# Editing a minibinder against ISChy3

The target is ISChy3, a bacterial Orf3 family protein.

Target sequence, possibly a single domain: MYEEFYQLTQTPFPRNIATDKLYITPALQEVLDRMTYAASHRMFAVLTGDCGTGKSTILRKLSDTLDLRRHRMLYVSESKLKPRNFYRILLEQIGVQARWNVSDAKRQLHEKLSVMRAMDGIRTVCVVDESHLLSFEMLEEIRFLLNMHFDAESPIGLILAGQPELRAKLGLQKCTAIRQRVNIQSILNHYDLSETTAYISHQMTVAGARSEIFTKEAIRKIFEYSAGIPRLINNHARAF

Starting binder: MDKAEQYAEFLRLLRQALRRMERYGGDPEDVEAFKEEFRIQYEEFREEVRRHGREEYLAALREFERFLRRL

Predicted structure:
Amino acid sequence: MYEEFYQLTQTPFPRNIATDKLYITPALQEVLDRMTYAASHRMFAVLTGDCGTGKSTILRKLSDTLDLRRHRMLYVSESKLKPRNFYRILLEQIGVQARWNVSDAKRQLHEKLSVMRAMDGIRTVCVVDESHLLSFEMLEEIRFLLNMHFDAESPIGLILAGQPELRAKLGLQKCTAIRQRVNIQSILNHYDLSETTAYISHQMTVAGARSEIFTKEAIRKIFEYSAGIPRLINNHARAF
Amino acid sequence: MDKAEQYAEFLRLLRQALRRMERYGGDPEDVEAFKEEFRIQYEEFREEVRRHGREEYLAALREFERFLRRL
Repeated sequence: MYEEFYQLTQTPFPRNIATDKLYITPALQEVLDRMTYAASHRMFAVLTGDCGTGKSTILRKLSDTLDLRRHRMLYVSESKLKPRNFYRILLEQIGVQARWNVSDAKRQLHEKLSVMRAMDGIRTVCVVDESHLLSFEMLEEIRFLLNMHFDAESPIGLILAGQPELRAKLGLQKCTAIRQRVNIQSILNHYDLSETTAYISHQMTVAGARSEIFTKEAIRKIFEYSAGIPRLINNHARAF
Repeated sequence: MDKAEQYAEFLRLLRQALRRMERYGGDPEDVEAFKEEFRIQYEEFREEVRRHGREEYLAALREFERFLRRL
């Protein structure tokens, strides 16, 4: 309907968009580059942003851009993650059935990661989504995972992704030990009016628009109602 | 970033987190940890403002104090 009315080749504001068609601001590209660097070098990175600011989009783009010949990305997202479940989820993604005992599961993970590095030349990164929901117990377990062996290097790269509360939680005095391990921290912000305008123009161009369809007044209204949050921009732009 | 601004930024972050947990629900252990940290950081901020005469932060200090009283 949008497509036919405006002579477009596809819907301009889909709920899901292919990663190769994502609008990438210079700021967003910098975040993606930093996360890619962290993933490639088994570093500890933290990515925070409000709901709808593109955390999941960045993680999907990262997954698509990593060289699968040399890298493996593991993904975890659970609201009440416990150490045993954490190890089971990771082991399952690398084809290992976890032992019931947490210590054995942890050892299985370390052994498998070591074999993947030594025999296959594969470096692994774990993305923990919704990390603002991690308990202090789980944060401490993650800290121990990063220091699992006498080696100077972590056995696995780590990206904690979550809402801004994650940044606050890591800032607590009781979290000093894990916070000091963070190599890279990036924050996803809302778009300002200029970025909102560019986003709308880009989405229309990707959908095949050959001319400007939204007035400056319409764009300003969309910005006002969305507060520059990309998902809300899409919702309000669709209602026009 | 100067020391007073660092305290103010972290206090704003803690306040925002506490407001979100009140609105959307939060783990009680997290809520108590954030409240305790806010109290500690508020005292550090107040001392920094008073010790160095940072009058530009007096309004922020009052706003944080009002929030603290509700904890």

All structures here, and all verdicts on whether an edit strengthens, weakens or maintains binding, come from computation rather than measurement.

## Q16N, F34L, H52Y and E63R

With Q16N, F34L, H52Y and E63R, predicted binding is stronger than for the starting binder. Only position 34, on the binder's second helix, is in steady contact with the target. Phenylalanine there rests against the target's A168, K169 and L172, while the smaller leucine keeps A168 and L172 and lets go of K169.

The binder's D30 now settles against that lysine, and its M21 reaches the target's E165. Leucine may allow a closer fit, though its effect cannot be separated from the other edits. This design becomes the parent, the base for further edits.

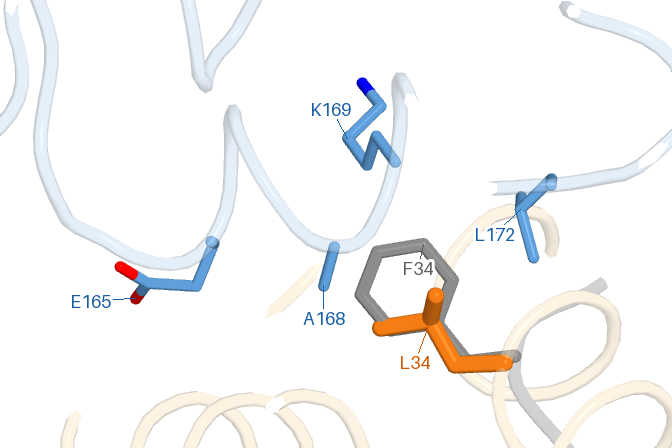
F34L beside the target's A168, K169 and L172, with the old side chain in gray, the new one in orange and target residues in blue. Throughout, dashed lines are the polar contacts of just the one model drawn; the text goes by what most predictions agree on, which may be fewer bonds.

## L13Q, A17H, E29M and E37M

The design with L13Q, A17H, E29M and E37M scores far below the parent. On the parent's first helix, L13 lies against the target's R167 and A168, and A17 against its E165. On the second, E29 and E37 meet the target's F136 and L172, respectively. The edited binder cannot be placed reliably. A polar group at 13 and crowding at 17 are plausible causes, but the methionines could also contribute.

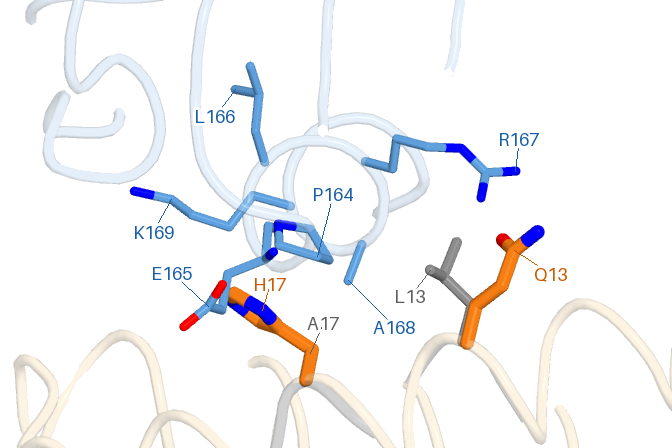
L13Q and A17H laid onto the parent's pose, near the target's E165, R167 and A168.

## D30F and L34F

Combining D30F with L34F makes predicted affinity much lower. The parent's D30 forms a salt bridge with the target's K169, and its L34 touches the target's A168 and L172. No dependable complex emerges after the edits. Phenylalanine cannot pair with a lysine as aspartate does, and two rings a helical turn apart may be too bulky here.

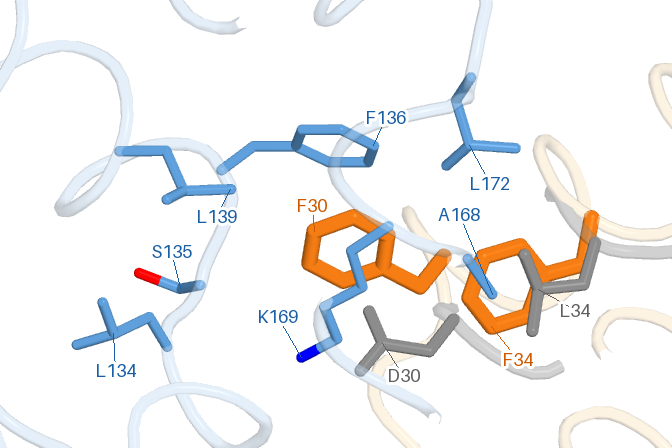
D30F and L34F with the target's F136, A168, K169 and L172.

## E5R and N16Y

E5R and N16Y, both on the first helix, give a design that scores above the parent. Position 5 has no lasting target contact before or after, and N16 has none either. Tyrosine reaches farther, lying against the target's D50 and P164 and hydrogen bonding to D50.

An aromatic ring suits a proline surface, and a hydroxyl suits a carboxylate, so Y16 is the likelier source of the gain. Both edits carry forward into the new parent.

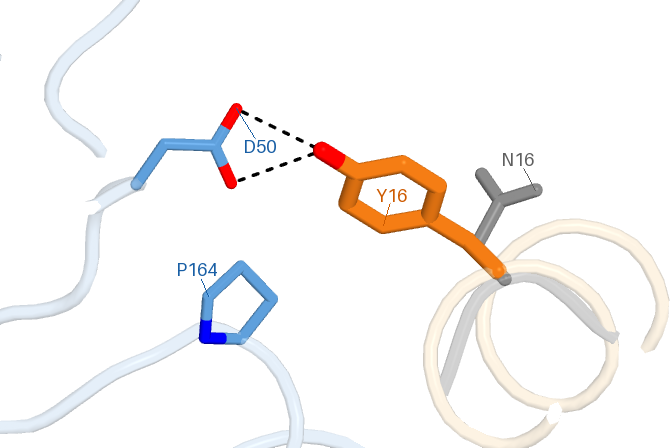
N16Y beside the target's D50 and P164.

## L13Y, Y16H, R20N and A33W

Predicted binding is far weaker with L13Y, Y16H, R20N and A33W. The parent's R20, on the first helix, forms salt bridges with the target's D50 and E165, hydrogen bonds to its Q163 and leans on its P164. Asparagine lacks both the charge and the reach of arginine.

The other edits shorten the side chain at 16 and add large rings where the binder meets the target's R167, A168 and F136. The binder's placement is uncertain, so the cause stays open.

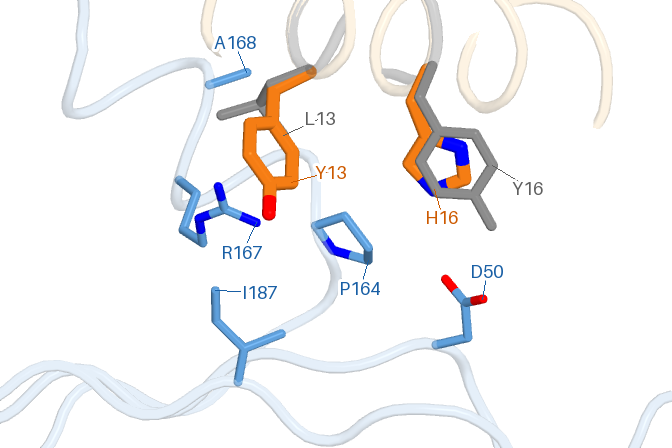
L13Y and Y16H overlaid on the parent's pose, with the target's D50, P164, R167 and A168.

## R20E and I40K

After R20E and I40K, predicted affinity is far lower. The parent's I40, on the second helix, only grazes the target's Q173, whereas its R20 pairs with the target's acidic D50 and E165. Glutamate at 20 would probably repel both, although there is no trustworthy model of the complex to confirm it.

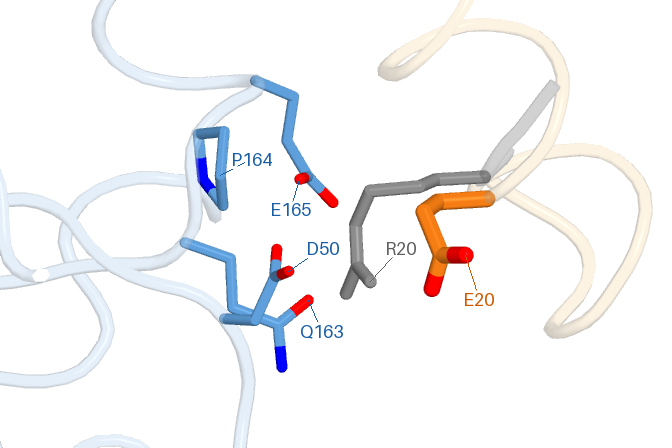
R20E among the target's D50, Q163, P164 and E165.

## L13T and R20Q

The pair L13T and R20Q scores far below the parent. Threonine offers less nonpolar surface than leucine to the target's R167 and A168. Glutamine can hydrogen bond, but cannot replace the salt bridges to the target's D50 and E165. Either loss might explain why the prediction finds no convincing arrangement.

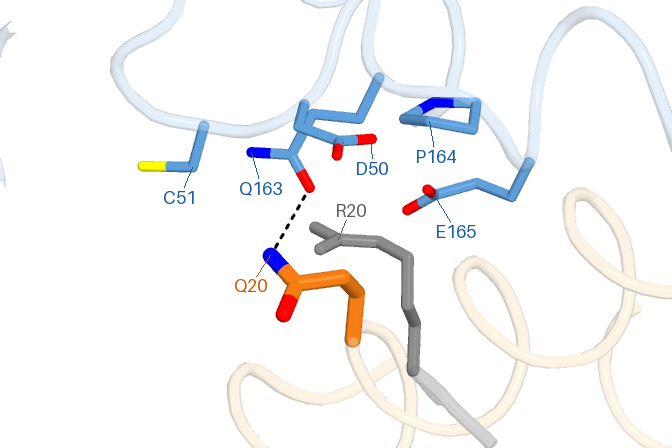
R20Q near the target's D50, Q163, P164 and E165.

## E29P and E37K

E29P with E37K leaves predicted binding much weaker. The parent's glutamates touch the target's F136 and L172, and where their replacements sit is unclear. Proline lacks the backbone hydrogen used in helical bonding and may distort the second helix, while lysine reverses the charge at 37. Neither effect is isolated.

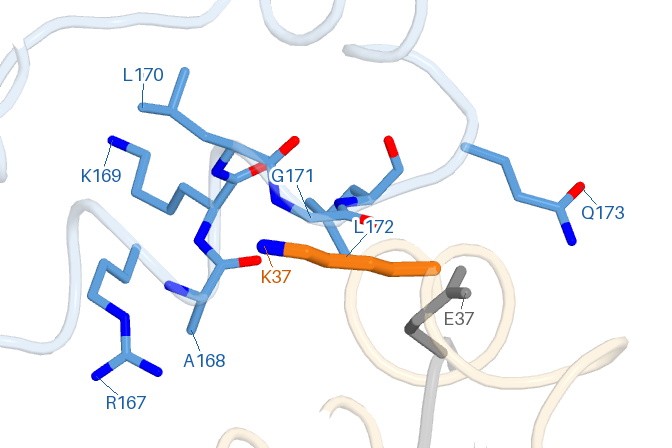
E37K laid onto the parent's pose, beside the target's G171, L172 and Q173.

## Y16R, M21V, L34F and E37K

A design carrying Y16R, M21V, L34F and E37K has much lower predicted affinity. It gives up the tyrosine that meets the target's D50 and P164, shortens the side chain reaching from 21 to the target's E165, and alters both residues that touch the target's L172. With no reliable structure, the loss cannot be assigned to any one edit.

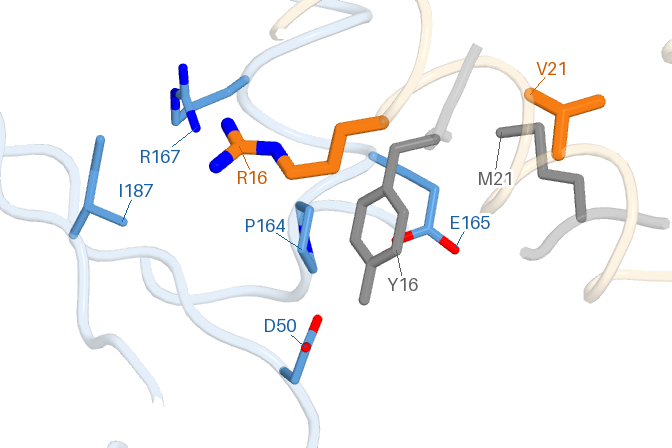
Y16R and M21V superimposed on the parent's pose, near the target's D50, P164 and E165.

## Y16T, R20N, A33L and L34Y

Together, Y16T, R20N, A33L and L34Y score far below the parent. T16 loses steady contact with the target, and N20 makes only a hydrogen bond to the target's E165. The binder's A17 and M21 also come away from that glutamate, and its E29 leaves the target's F136.

There are new contacts too: L33 adds the target's K174, Y34 its K169, and the binder's F10 and L13 pick up the target's A168 and P164. These apparently cannot make up for the lost interactions around the target's acidic residues.

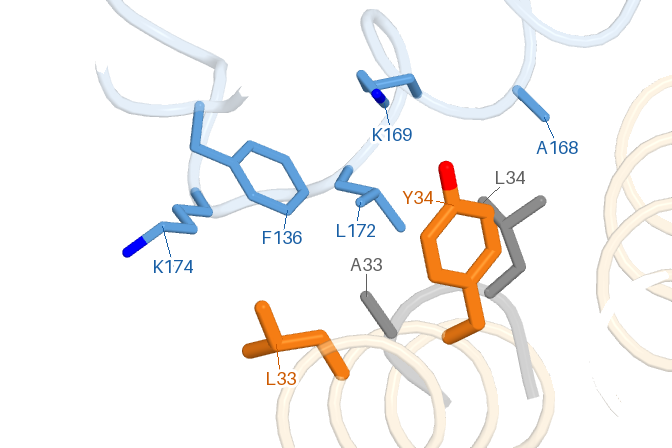
L34Y and A33L with the target's F136, A168, K169, L172 and K174.

## L34F and E56D

With L34F and E56D, predicted binding is weaker. Position 56, on the third helix, makes no steady target contact in either form, which points to position 34.

Phenylalanine regains the target's K169, the binder's L13 reaches the target's P164, and the binder's E37 hydrogen bonds to the target backbone at Q173. Yet the binder's Y16, M21 and D30 lose their close fit against the target's D50, E165 and K169, respectively. The larger ring seems to gain local contact at the expense of the wider interface.

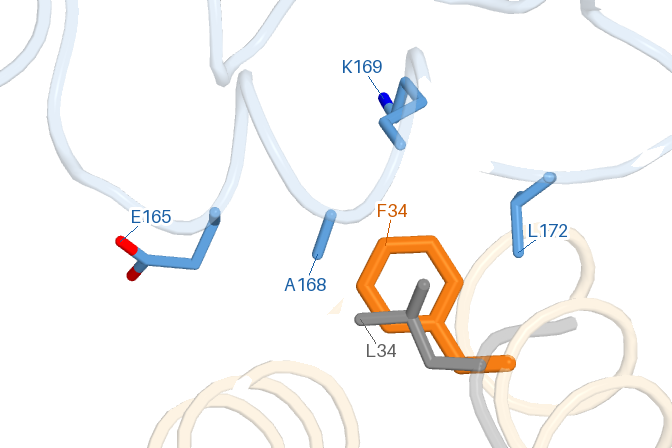
L34F next to the target's E165, A168, K169 and L172.

## L13Q and A17F

Predicted affinity is far lower for L13Q plus A17F. The edited binder has no well-defined position on the target. Judging from the parent, glutamine puts a polar group where leucine covers the target's R167 and A168, and phenylalanine may not fit where alanine approaches the target's E165.

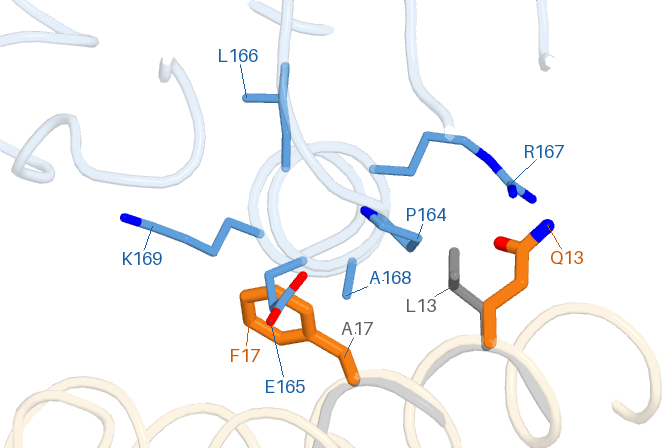
L13Q and A17F placed on the parent's pose, with the target's E165, R167 and A168.

## R20K and D30Y

R20K and D30Y make predicted binding much weaker. Lysine keeps the salt bridge to the target's E165 and the hydrogen bond to its Q163, but misses its D50 and P164. Y30 touches the target's F136, K169 and L172 and hydrogen bonds to its backbone at E165, giving up the salt bridge to K169.

The binder's Y16, M21 and A33 also lose close contacts, although its E29 gains a salt bridge to the target's K174. The original charge pairs may matter more than the added surface, but either edit could drive the loss.

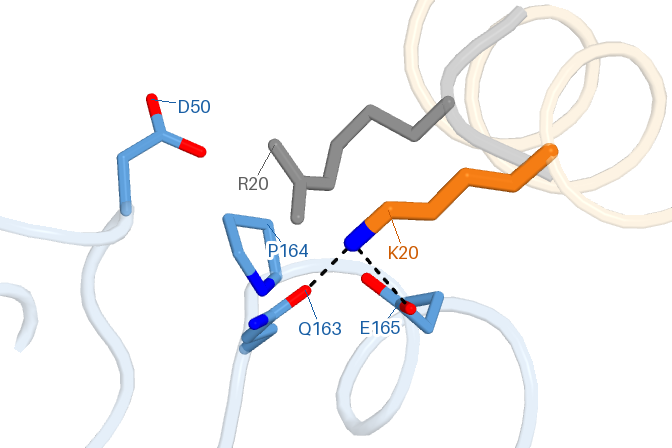
R20K alongside the target's D50, Q163, P164 and E165.

## L34F and I40L

The L34F and I40L design scores far below the parent. Leucine at 40 just brushes the target's Q173, as isoleucine does. F34 again adds the target's K169, while the binder's Y16, M21 and D30 again sit less snugly. The contacts do not explain why this drop is larger than with L34F and E56D.

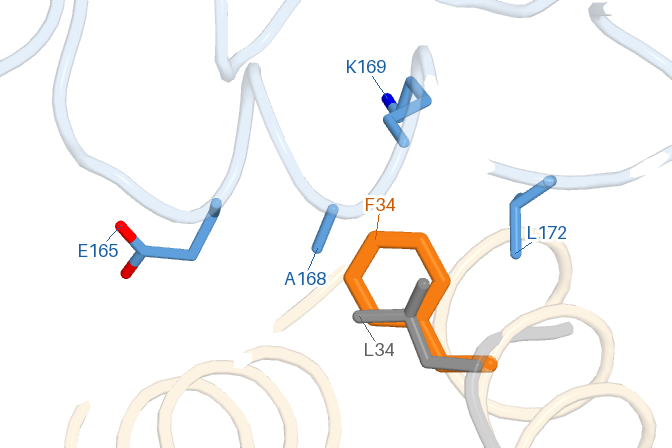
L34F among the target's E165, A168, K169 and L172.

## F10L, L13T, D30E and I40Q

F10L, L13T, D30E and I40Q bring much lower predicted affinity. The first two shrink hydrophobic side chains that meet the target's G171, R167 and A168. D30E keeps the charge facing the target's K169 but lengthens the side chain, and I40Q alters a marginal contact. Lost hydrophobic coverage is a reasonable guess, but the modelled complex is too uncertain to tell.

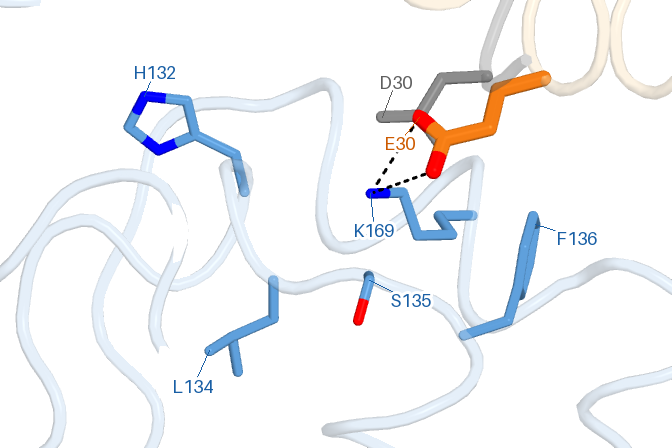
D30E near the target's H132, F136 and K169.

## L34F, E37D, E48Y and V49I

With L34F, E37D, E48Y and V49I, predicted binding is far weaker. Positions 48 and 49, farther along the second helix, have no persistent target contact before or after. D37 still touches the target's L172 and adds a hydrogen bond to its backbone at Q173. F34 reaches the target's K169, with the same loosening at the binder's Y16, M21 and D30. That pattern implicates the ring, though it does not account for the size of the drop.

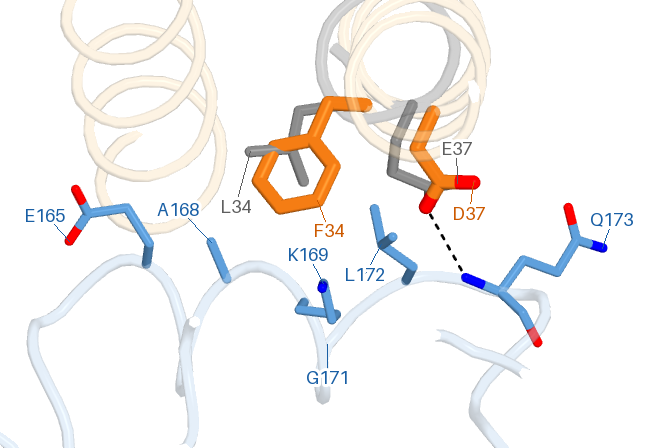
L34F and E37D with the target's A168, K169, L172 and Q173.

## The resulting binder

The best design overall is the one made with E5R and N16Y. Relative to the start it carries E5R, Q16Y, F34L, H52Y and E63R. Its predicted binding is far stronger, and its interface is modelled with confidence.

Final sequence: MDKARQYAEFLRLLRYALRRMERYGGDPEDVEALKEEFRIQYEEFREEVRRYGREEYLAALRRFERFLRRL

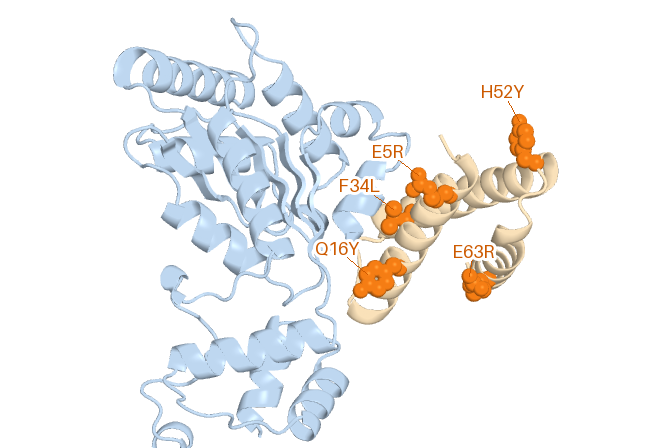
The whole final complex, with the target in pale blue, the binder in pale orange and side chains that differ from the start as orange spheres.

## What this target wants from a binder

On the binder's first helix, the predictions favor long side chains that engage the target's acidic patch: arginine at 20 to bridge D50 and E165, and tyrosine at 16 to meet D50 and P164. Around them, the favored design keeps hydrophobic F10 and L13 against the target's G171, R167 and A168, with a small A17 and a flexible M21 beside the target's E165.

On the second helix, they favor aspartate at 30 opposite the target's K169, and a medium-sized aliphatic residue, leucine, at 34 against its A168 and L172. The binder's E29 and A33 cover the target's F136, and its E37 rests on the target's L172.

The predictions disfavor designs that replace R20, D30 or L13, put an aromatic ring at 34, enlarge 17 or 33, or reverse the charge at 37. Because the edits all come in groups, each of these preferences is an inference. The most consistent sign is at position 34, where a larger side chain touches more of the target yet repeatedly accompanies weaker predicted binding.